Antibody Fv variants against a CARDB domain-containing protein

The target is a CARDB domain-containing protein: MSKVLFIDTKTELTLAPGATVHGWWNNASPFNAVWDAQAVPFATGSTATGFNQDTSLEVTRVWRHYTVTEVKPFPQSQTVDTKDETEIHYEVKNIGNSVAKFHVVLSAIYE

The starting Fv, with each chain numbered sequentially: VH: QVELVQSGAEVKKPGESLKISCKGSGYTFTDYQIGWVRQAPGKGLEWMGIIQPDDSRTRYSPSFQGQVTISADKSISTAYLQWSSLKASDTAMYYCARGPQNHTLSHFDYWGQGTLVTVSS VL: DIALTQPASVSGSPGQSITISCTGTSSDVEEYYPFSWYQQHPGKAPKLMIYEFSVRPSGVSNRFSGSKSGNTASLTISGLQAEDEADYYCSSSAIPPPRLVFGGGTKLTVL

Predicted complex (target, then binder):
């Protein structure tokens, strides 16, 4: 039975029309999950009378980056640690007509 | 209210080790990244790397990978920059700066006062 | 590799507007992400003036504005004042790998 994990990155981003931003999430567990990303806009202008917001945010890329690193606990350490980590990276483009404020939400589907 | 306070100036000799610090206050330390920026005397700004204090994940500039260690102790809201063996070319001003809330690499909104490191024989 | 090119210096008289350019090279980079601008007075830490091409942080004068055209970001200072005399740095992020880059800096002289 598949399971779903929902992660709000909580980073507020601002993007002018036509601009692109890159972000990522560390600690992408479970390792074998299928990851997706969605940009969730805030209202960036008044929604009161006299204002309209035309916001359209496209997630243009989602990709996994896997790293294995050796890390000394301090510069002269005789020992090293090994870190195996998965990052989920994403790119968001503002294809609308207004400055957008938004945050990125990730989902993972796994077994 | 947001404040980054760095450790004091250092005068060192080549080959010595050094660890300088950057203490954050006035915000939730683990919610924001901390970056380190070098400025050699009379020169421009150089990004060295960044740390996410919540999981200690680091990302280094290719020019500084393997040359320094960035770390944090989130229990005391402090980030560190370390050298195992200083060189004369490490003489510079070193700034810590608060990056965005986690998970992007874009800009630094608050900066420490700087730590001058002088390495000379 | 990634470079951001700024003029070494610009000058203007009090009350004038001046513009500082920051141009990314495209030789080894898929795209540049949103540009930021920093002001640095002698002996002081840099201060963020503009991020996301055109957004001002709270507390930054509206005399400072940012814009983008193609691979070039611009910082415009209107109503030039003596205290605006400083070094100005642009920055951007790029992939691969994710990294932040500063321009070489521009010295602004108020005549």
């Amino acid at each position: 039975m598949s399971k779903v994990l929902f992660i709000d990155t909580k980073t507020e981003l601002t993007l002018a029309p036509g601009a692109t931003v890159h972000g990522w999430w560390n600690n992408a567990s479970p390792f074998n999950a299928v990851w997706d990303a969605q940009a969730v806009p805030f209202a960036t202008g008044s929604t009161a009378t006299g204002f309209n917001q035309d916001t359209s945010l496209e997630v243009t890329r989602v990709w996994r980056h896997y790293t294995v690193t050796e890390v000394k606990p301090f510069p002269q350490s005789q020992t090293v640690d090994t870190k195996d980590e998965t990052e989920i990276h994403y790119e968001v483009k503002n294809i609308g007509n207004s400055v957008a404020k938004f945050h990125v939400v990730l989902s993972a589907i796994y077994e | 209210q947001v404040e980054l306070v760095q450790s004091g100036a250092e005068v060192k000799k080549p080959g010595e080790s050094l660890k300088i610090s950057c203490k954050g206050s006035g915000y939730t330390f683990t919610d924001y990244q901390i970056g380190w920026v070098r400025q050699a005397p009379g020169k421009g700004l150089e990004w060295m790397g960044i740390i996410q204090p919540d999981d200690s994940r680091t990302r280094y500039s290719p020019s500084f990978q393997g040359q320094v260690t960035i770390s944090a102790d989130k229990s005391i809201s402090t980030a560190y920059l370390q050298w195992s063996s200083l060189k004369a070319s490490d003489t510079a001003m070193y700034y810590c700066a608060r990056g965005p809330q986690n998970h992007t690499l874009s800009h630094f909104d608050y900066w420490g006062q700087g730590t001058l490191v002088t390495v000379s024989s | 590799d990634i470079a951001l090119t700024q003029p070494a210096s610009v000058s203007g008289s009090p009350g004038q507007s001046i513009t500082i350019s920051c141009t990314g090279t495209s030789s080894d980079v898929e795209e540049y992400y949103p540009f930021s601008w920093y002001q640095q007075h002698p002996g002081k830490a840099p201060k963020l003036m503009i991020y996301e091409f055109s957004v001002r942080p709270s507390g930054v004068s509206n005399r400072f504005s940012g814009s983008k055209s193609g691979n070039t970001a611009s910082l415009t200072i209107s109503g030039l004042q003596a205290e605006d005399e400083a070094d100005y740095y642009c920055s951007s992020s790029a992939i691969p790998p994710p990294r932040l880059v500063f321009g070489g800096g521009t010295k602004l002289t108020v005549l």

All structures and effects on binding are computed from a model's assessment of the interface, and none is measured.

VH p.Arg57Tyr/p.Leu105Pro is inferior by the score to the starting design, the first parent. In that parent, CDR-H2 Arg57 forms salt bridges with target Glu85 and Glu87, and CDR-H3 Leu105 rests against target Trp24. The variant cannot be placed reliably, so its contacts are unknown, though proline may distort the loop.

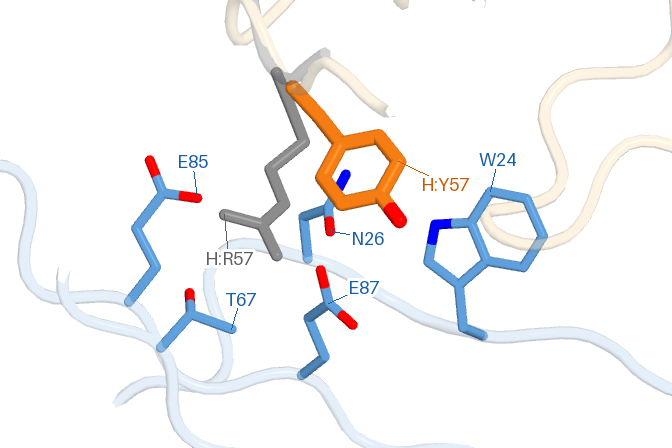
VH p.Arg57Tyr overlaid on the parent's pose, with the old side chain gray, the new one orange, and target residues including Glu85 and Glu87 blue. Here and below, any dashes link polar atoms that lie close in one sampled model; a bond that most other predictions lack is treated as absent in the text.

VH p.Arg59Asp/p.His103Leu is expected to hurt. CDR-H2 Arg59 pairs with target Glu87, while CDR-H3 His103 hydrogen-bonds to the backbone of target Trp24 and lies against Trp24 and Trp25. No dependable pose emerges, but aspartate would plausibly repel Glu87, and a leucine side chain cannot hydrogen-bond.

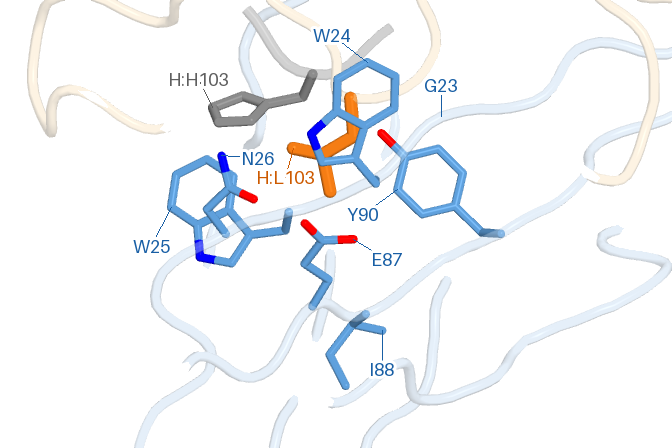
VH p.His103Leu overlaid on the parent's pose, near target Trp24 and Trp25.

VL p.Tyr33Ile/p.Ile95Met scores as inferior. CDR-L1 Tyr33 covers the target strand from Thr20 to His22 and hydrogen-bonds to Glu91, and CDR-L3 Ile95 touches target Trp63. The variant's placement is too uncertain to show which contacts survive.

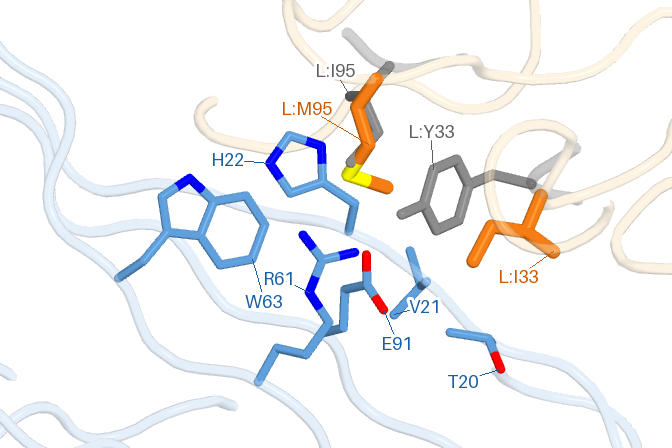
VL p.Tyr33Ile/p.Ile95Met with target Thr20, His22, Trp63 and Glu91.

VH p.His103Phe with VL p.Val55Ser is expected to hurt. Phenylalanine lacks histidine's hydrogen-bonding nitrogens, and serine offers less nonpolar surface where CDR-L2 Val55 meets target Thr14. Either could matter, but there is no trustworthy pose to check.

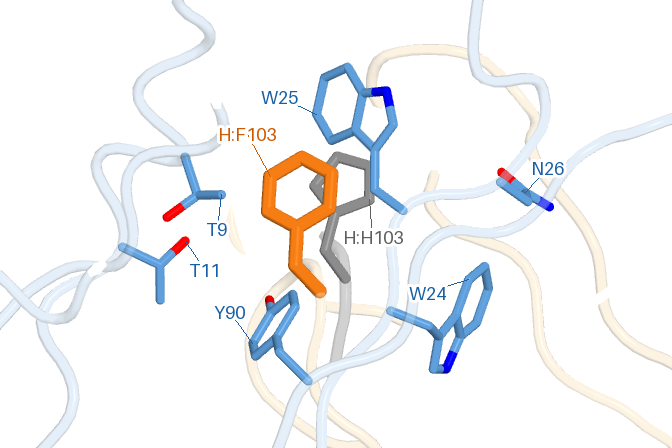
VH p.His103Phe beside target Trp24 and Trp25.

VH p.Arg57Asn with VL p.Ser93Glu is far superior by the score and becomes the parent. Asn57 keeps the contact with target Asn26 but gives up both salt bridges. In CDR-L3, where serine had no stable partner, Glu93 reaches target His22 and hydrogen-bonds to it. That new anchor is a plausible source of the gain, although the mutations are not tested separately.

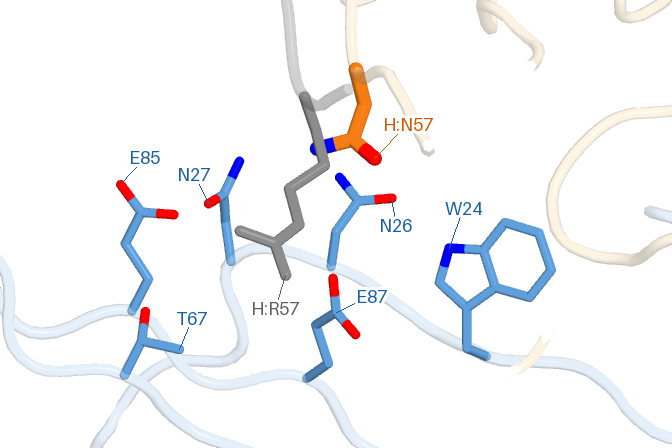
VH p.Arg57Asn with target Asn26, Glu85 and Glu87.

VH p.Gln52Ile with VL p.Val55Leu is expected to help and is carried forward. CDR-H2 residue 52 loses a hydrogen bond to target Asn26 and now only grazes Trp24 and Asn26. Leu55 reaches target Val99, whereas this parent's valine has no lasting contact, and VH Arg59 settles against target Trp24. The added packing may outweigh the lost polar contacts.

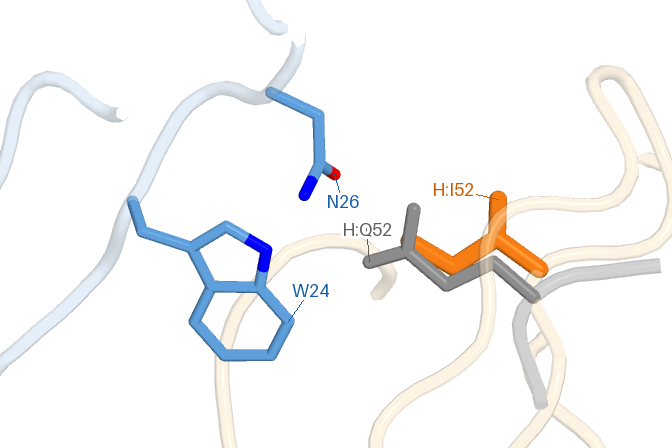
VH p.Gln52Ile near target Trp24 and Asn26.

VH p.Arg59Thr with VL p.Glu93Gln is far inferior by the score. Threonine loses the salt bridge to target Glu87 and hardly reaches Trp24. Gln93 stays against target His22 but bonds to its backbone instead. Two charges disappear together, so the blame cannot be divided.

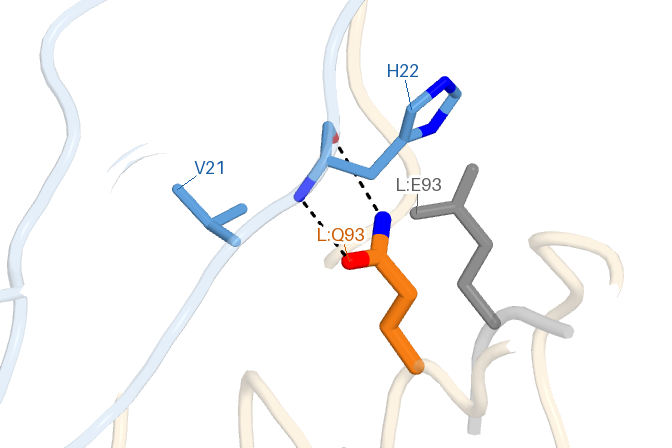
VL p.Glu93Gln with target Val21 and His22.

VH p.Arg59Tyr with VL p.Leu55Ile is expected to hurt greatly. Tyrosine still lies against target Trp24, and Ile55 keeps target Val99 while adding Ala16. However, the Glu87 salt bridge goes, and VL Ile95 leaves target Trp63. Packing alone seems a poor substitute for arginine's charge.

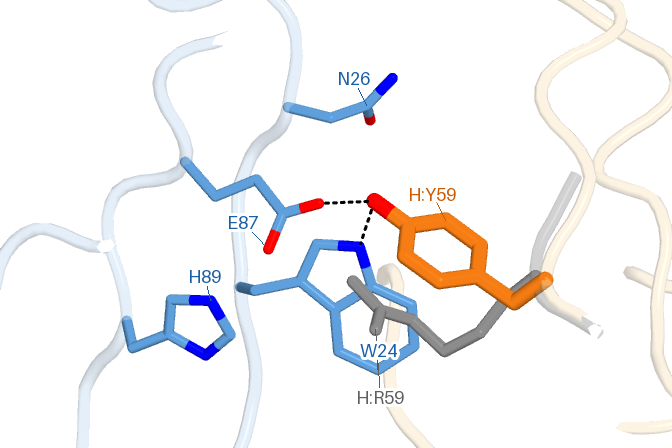
VH p.Arg59Tyr with target Trp24 and Glu87.

VH p.Arg59Tyr/p.His103Gly/p.Thr104Asn comes out far inferior by the score. Gly103 retains the main-chain bond with target Trp24 but has no side chain to cover Trp25. CDR-H3 Asn104 keeps threonine's bond to the target His22 backbone and adds contact with Leu13. The missing Glu87 salt bridge is again a suspect, along with glycine's flexibility.

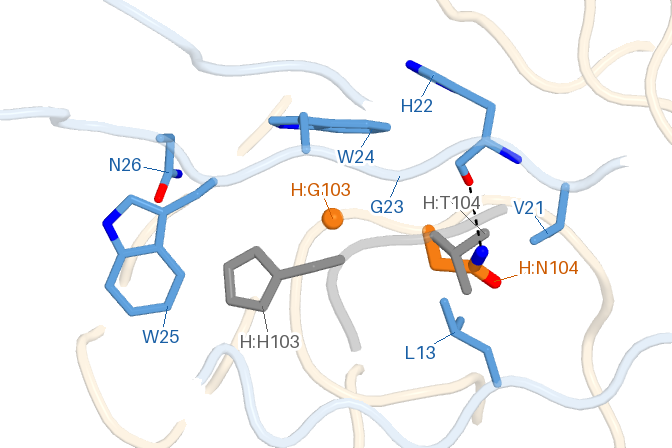
VH p.His103Gly/p.Thr104Asn with target Leu13, His22, Trp24 and Trp25.

VH p.Asn102Arg/p.Thr104Val scores about level with the parent, which stays. CDR-H3 residue 102 goes from brushing target Thr11 to bonding with the Lys10 backbone. Val104 trades the bond to target His22 for packing against Thr11 and Leu13. Gains and losses may cancel.

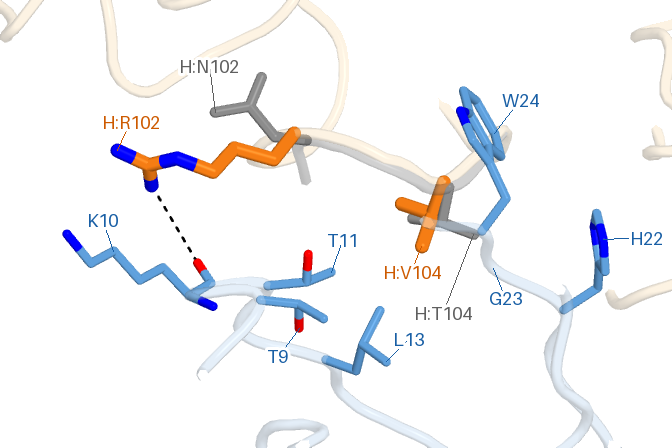
VH p.Asn102Arg/p.Thr104Val with target Lys10, Thr11, Leu13 and His22.

VH p.Gln101His with VL p.Glu30Arg is superior by the score, and both are kept. CDR-H3 His101 preserves contact with target Thr11 and Leu13 and adds a bond to the Thr11 backbone. CDR-L1 residue 30 has no consistent partner before or after, but nearby VL Tyr32 gains a main-chain bond with target Thr20, and VL Glu31 no longer sits near the like-charged target Glu91. The benefit could come from either loop.

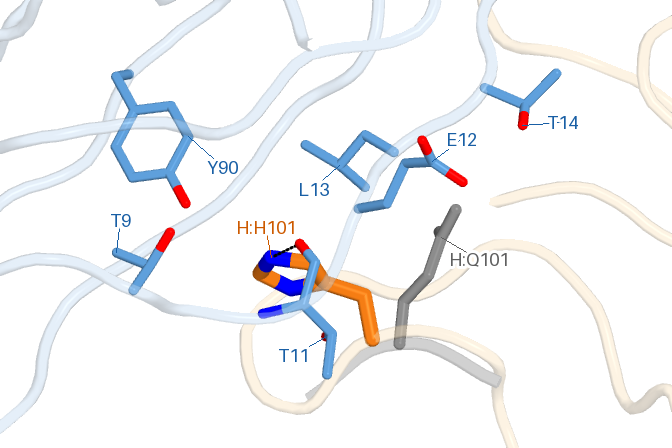
VH p.Gln101His with target Thr11 and Leu13.

VH p.His101Gln/p.Thr104Asn with VL p.Tyr32Asp is expected to make little difference and is not adopted. Gln101 loses the target Thr11 bond and the Leu13 contact, and Asn104 exchanges packing against target Leu13 and Val21 for a bond to the His22 backbone. CDR-L1 Asp32 adds a hydrogen bond to target Thr20, perhaps compensating.

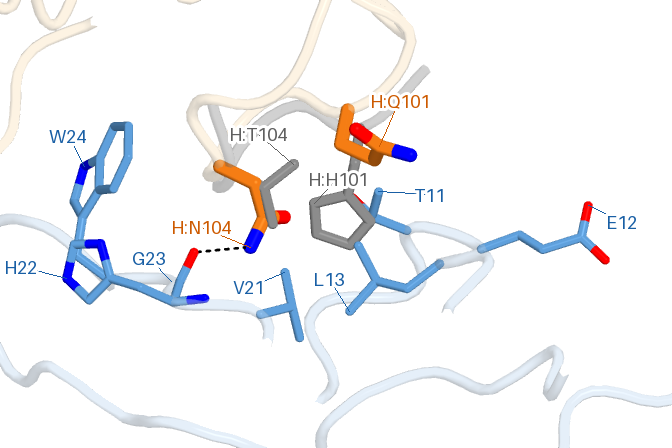
VH p.His101Gln/p.Thr104Asn with target Thr11, Leu13, Val21 and His22.

VH p.His101Gln/p.Thr104Ser leaves the score essentially unchanged, and the parent stands. Gln101 touches target Thr11 and Leu13 without histidine's hydrogen bond, and Ser104 bonds to the target His22 backbone in place of threonine's packing. Both positions appear tolerant.

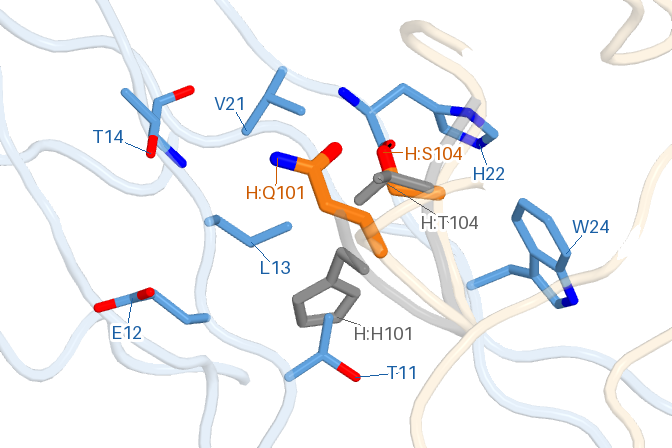
VH p.His101Gln/p.Thr104Ser with target Thr11, Leu13 and His22.

VH p.Arg59Tyr with VL p.Glu52Asp is expected to hurt. Tyr59 hydrogen-bonds to target Trp24 but forms no salt bridge with Glu87. In CDR-L2, the shorter Asp52 keeps target Leu15 and the bond to the Ala16 backbone, while its other contact shifts from Thr14 to Ala16. The lost charge pair looks the likelier cause.

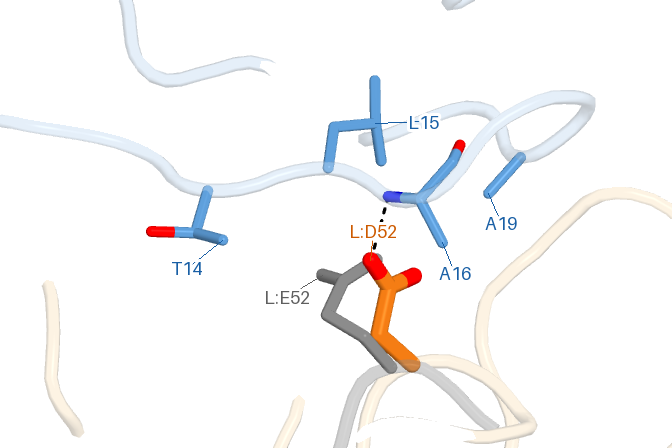
VL p.Glu52Asp with target Thr14, Leu15 and Ala16.

VH p.Arg59Thr with VL p.Leu55Gly scores as far inferior. Threonine forfeits the salt bridge with target Glu87, and glycine cannot reach target Val99. The main-chain bond between VL Tyr32 and target Thr20 also disappears, suggesting a wider shift in the interface.

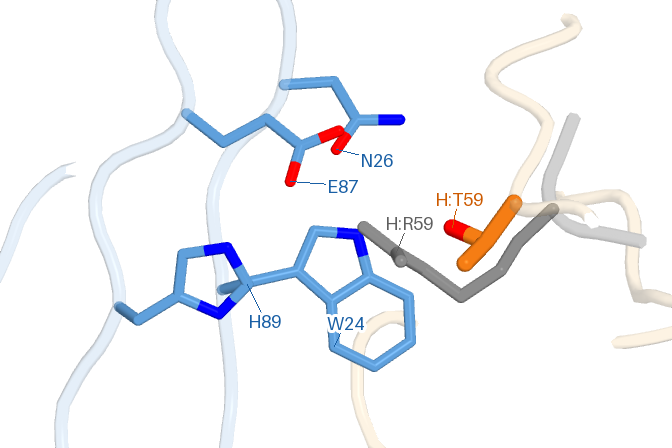
VH p.Arg59Thr with target Trp24, Asn26 and Glu87.

VL p.Tyr32Asp/p.Leu55Phe is roughly neutral by the score and is set aside. Asp32 gains a hydrogen bond to target Thr20 and a salt bridge with Lys93, and Phe55 touches target Ala16 as well as Val99. Losses in CDR-H3 may offset this, as VH His101 gives up its bond to target Thr11 and VH Thr104 leaves target Leu13.

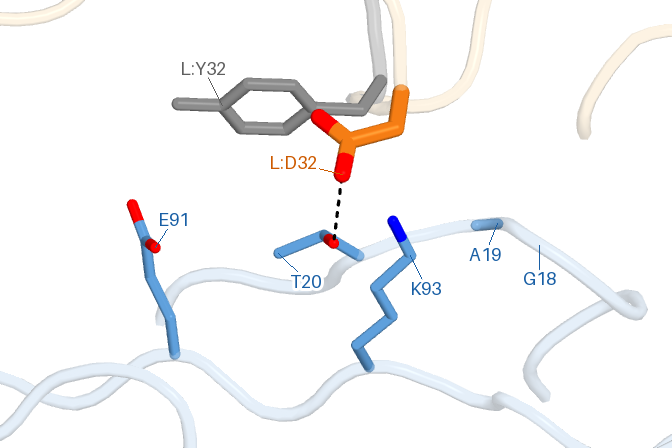
VL p.Tyr32Asp with target Thr20 and Lys93.

VH p.His101Gln with VL p.Tyr32Asp/p.Tyr33Phe is expected to help and becomes the parent. Gln101 bonds to the backbone of target Thr14 instead of Thr11, and Asp32 engages target Thr20 and Lys93. Phe33 stays on target Thr20 but loses the His22 contact and tyrosine's bond to Glu91, which now pairs with VL Arg30. The first two mutations also occur in neutral variants, so removing the hydroxyl may enable this arrangement, though no variant isolates it.

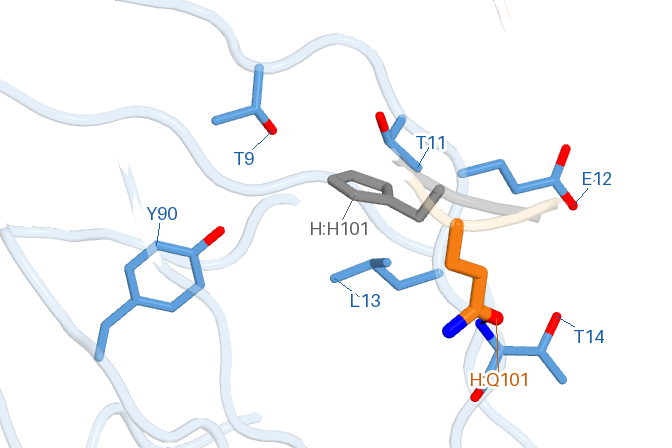
VH p.His101Gln with target Thr11, Leu13 and Thr14.

This design is the best overall and far superior to the start by the score. It carries VH p.Gln52Ile/p.Arg57Asn and VL p.Glu30Arg/p.Tyr32Asp/p.Tyr33Phe/p.Val55Leu/p.Ser93Glu, and its interface is predicted with confidence.

Its sequence: VH: QVELVQSGAEVKKPGESLKISCKGSGYTFTDYQIGWVRQAPGKGLEWMGIIIPDDSNTRYSPSFQGQVTISADKSISTAYLQWSSLKASDTAMYYCARGPQNHTLSHFDYWGQGTLVTVSS VL: DIALTQPASVSGSPGQSITISCTGTSSDVREDFPFSWYQQHPGKAPKLMIYEFSLRPSGVSNRFSGSKSGNTASLTISGLQAEDEADYYCSSEAIPPPRLVFGGGTKLTVL

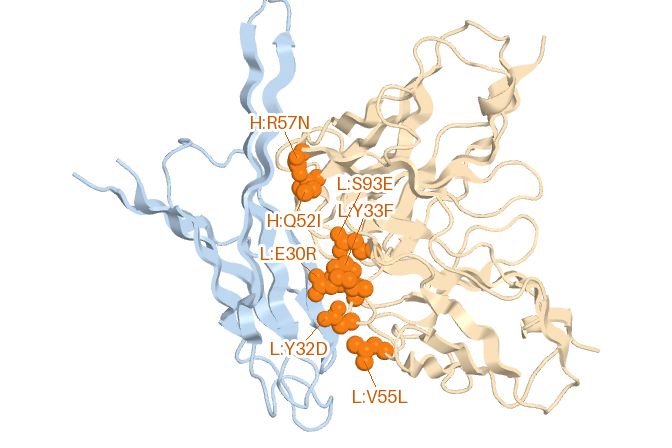
The final complex, with the target pale blue, the binder pale orange and side chains that differ from the start as orange spheres.

The predictions most consistently favor arginine at VH 59, long enough to lie against target Trp24 and charged to pair with Glu87. Every variant replacing it is inferior, although each carries other mutations too. They also favor designs with glutamate at VL 93 facing target His22 and asparagine at VH 57, where salt bridges appear dispensable. VH His103 and Leu105 are best retained around target Trp24 and Trp25.

Elsewhere, the favored combination places an aromatic VL 33 on target Thr20, an acidic VL 32 by target Lys93, a basic VL 30 by target Glu91, and a sizeable nonpolar VL 55 on target Val99. VH 101 accepts glutamine or histidine, and VH 104 several small side chains. The predictions argue against removing the charge at VH 59 and, less firmly, against replacing VH His103, shrinking VL 55 or putting proline at VH 105.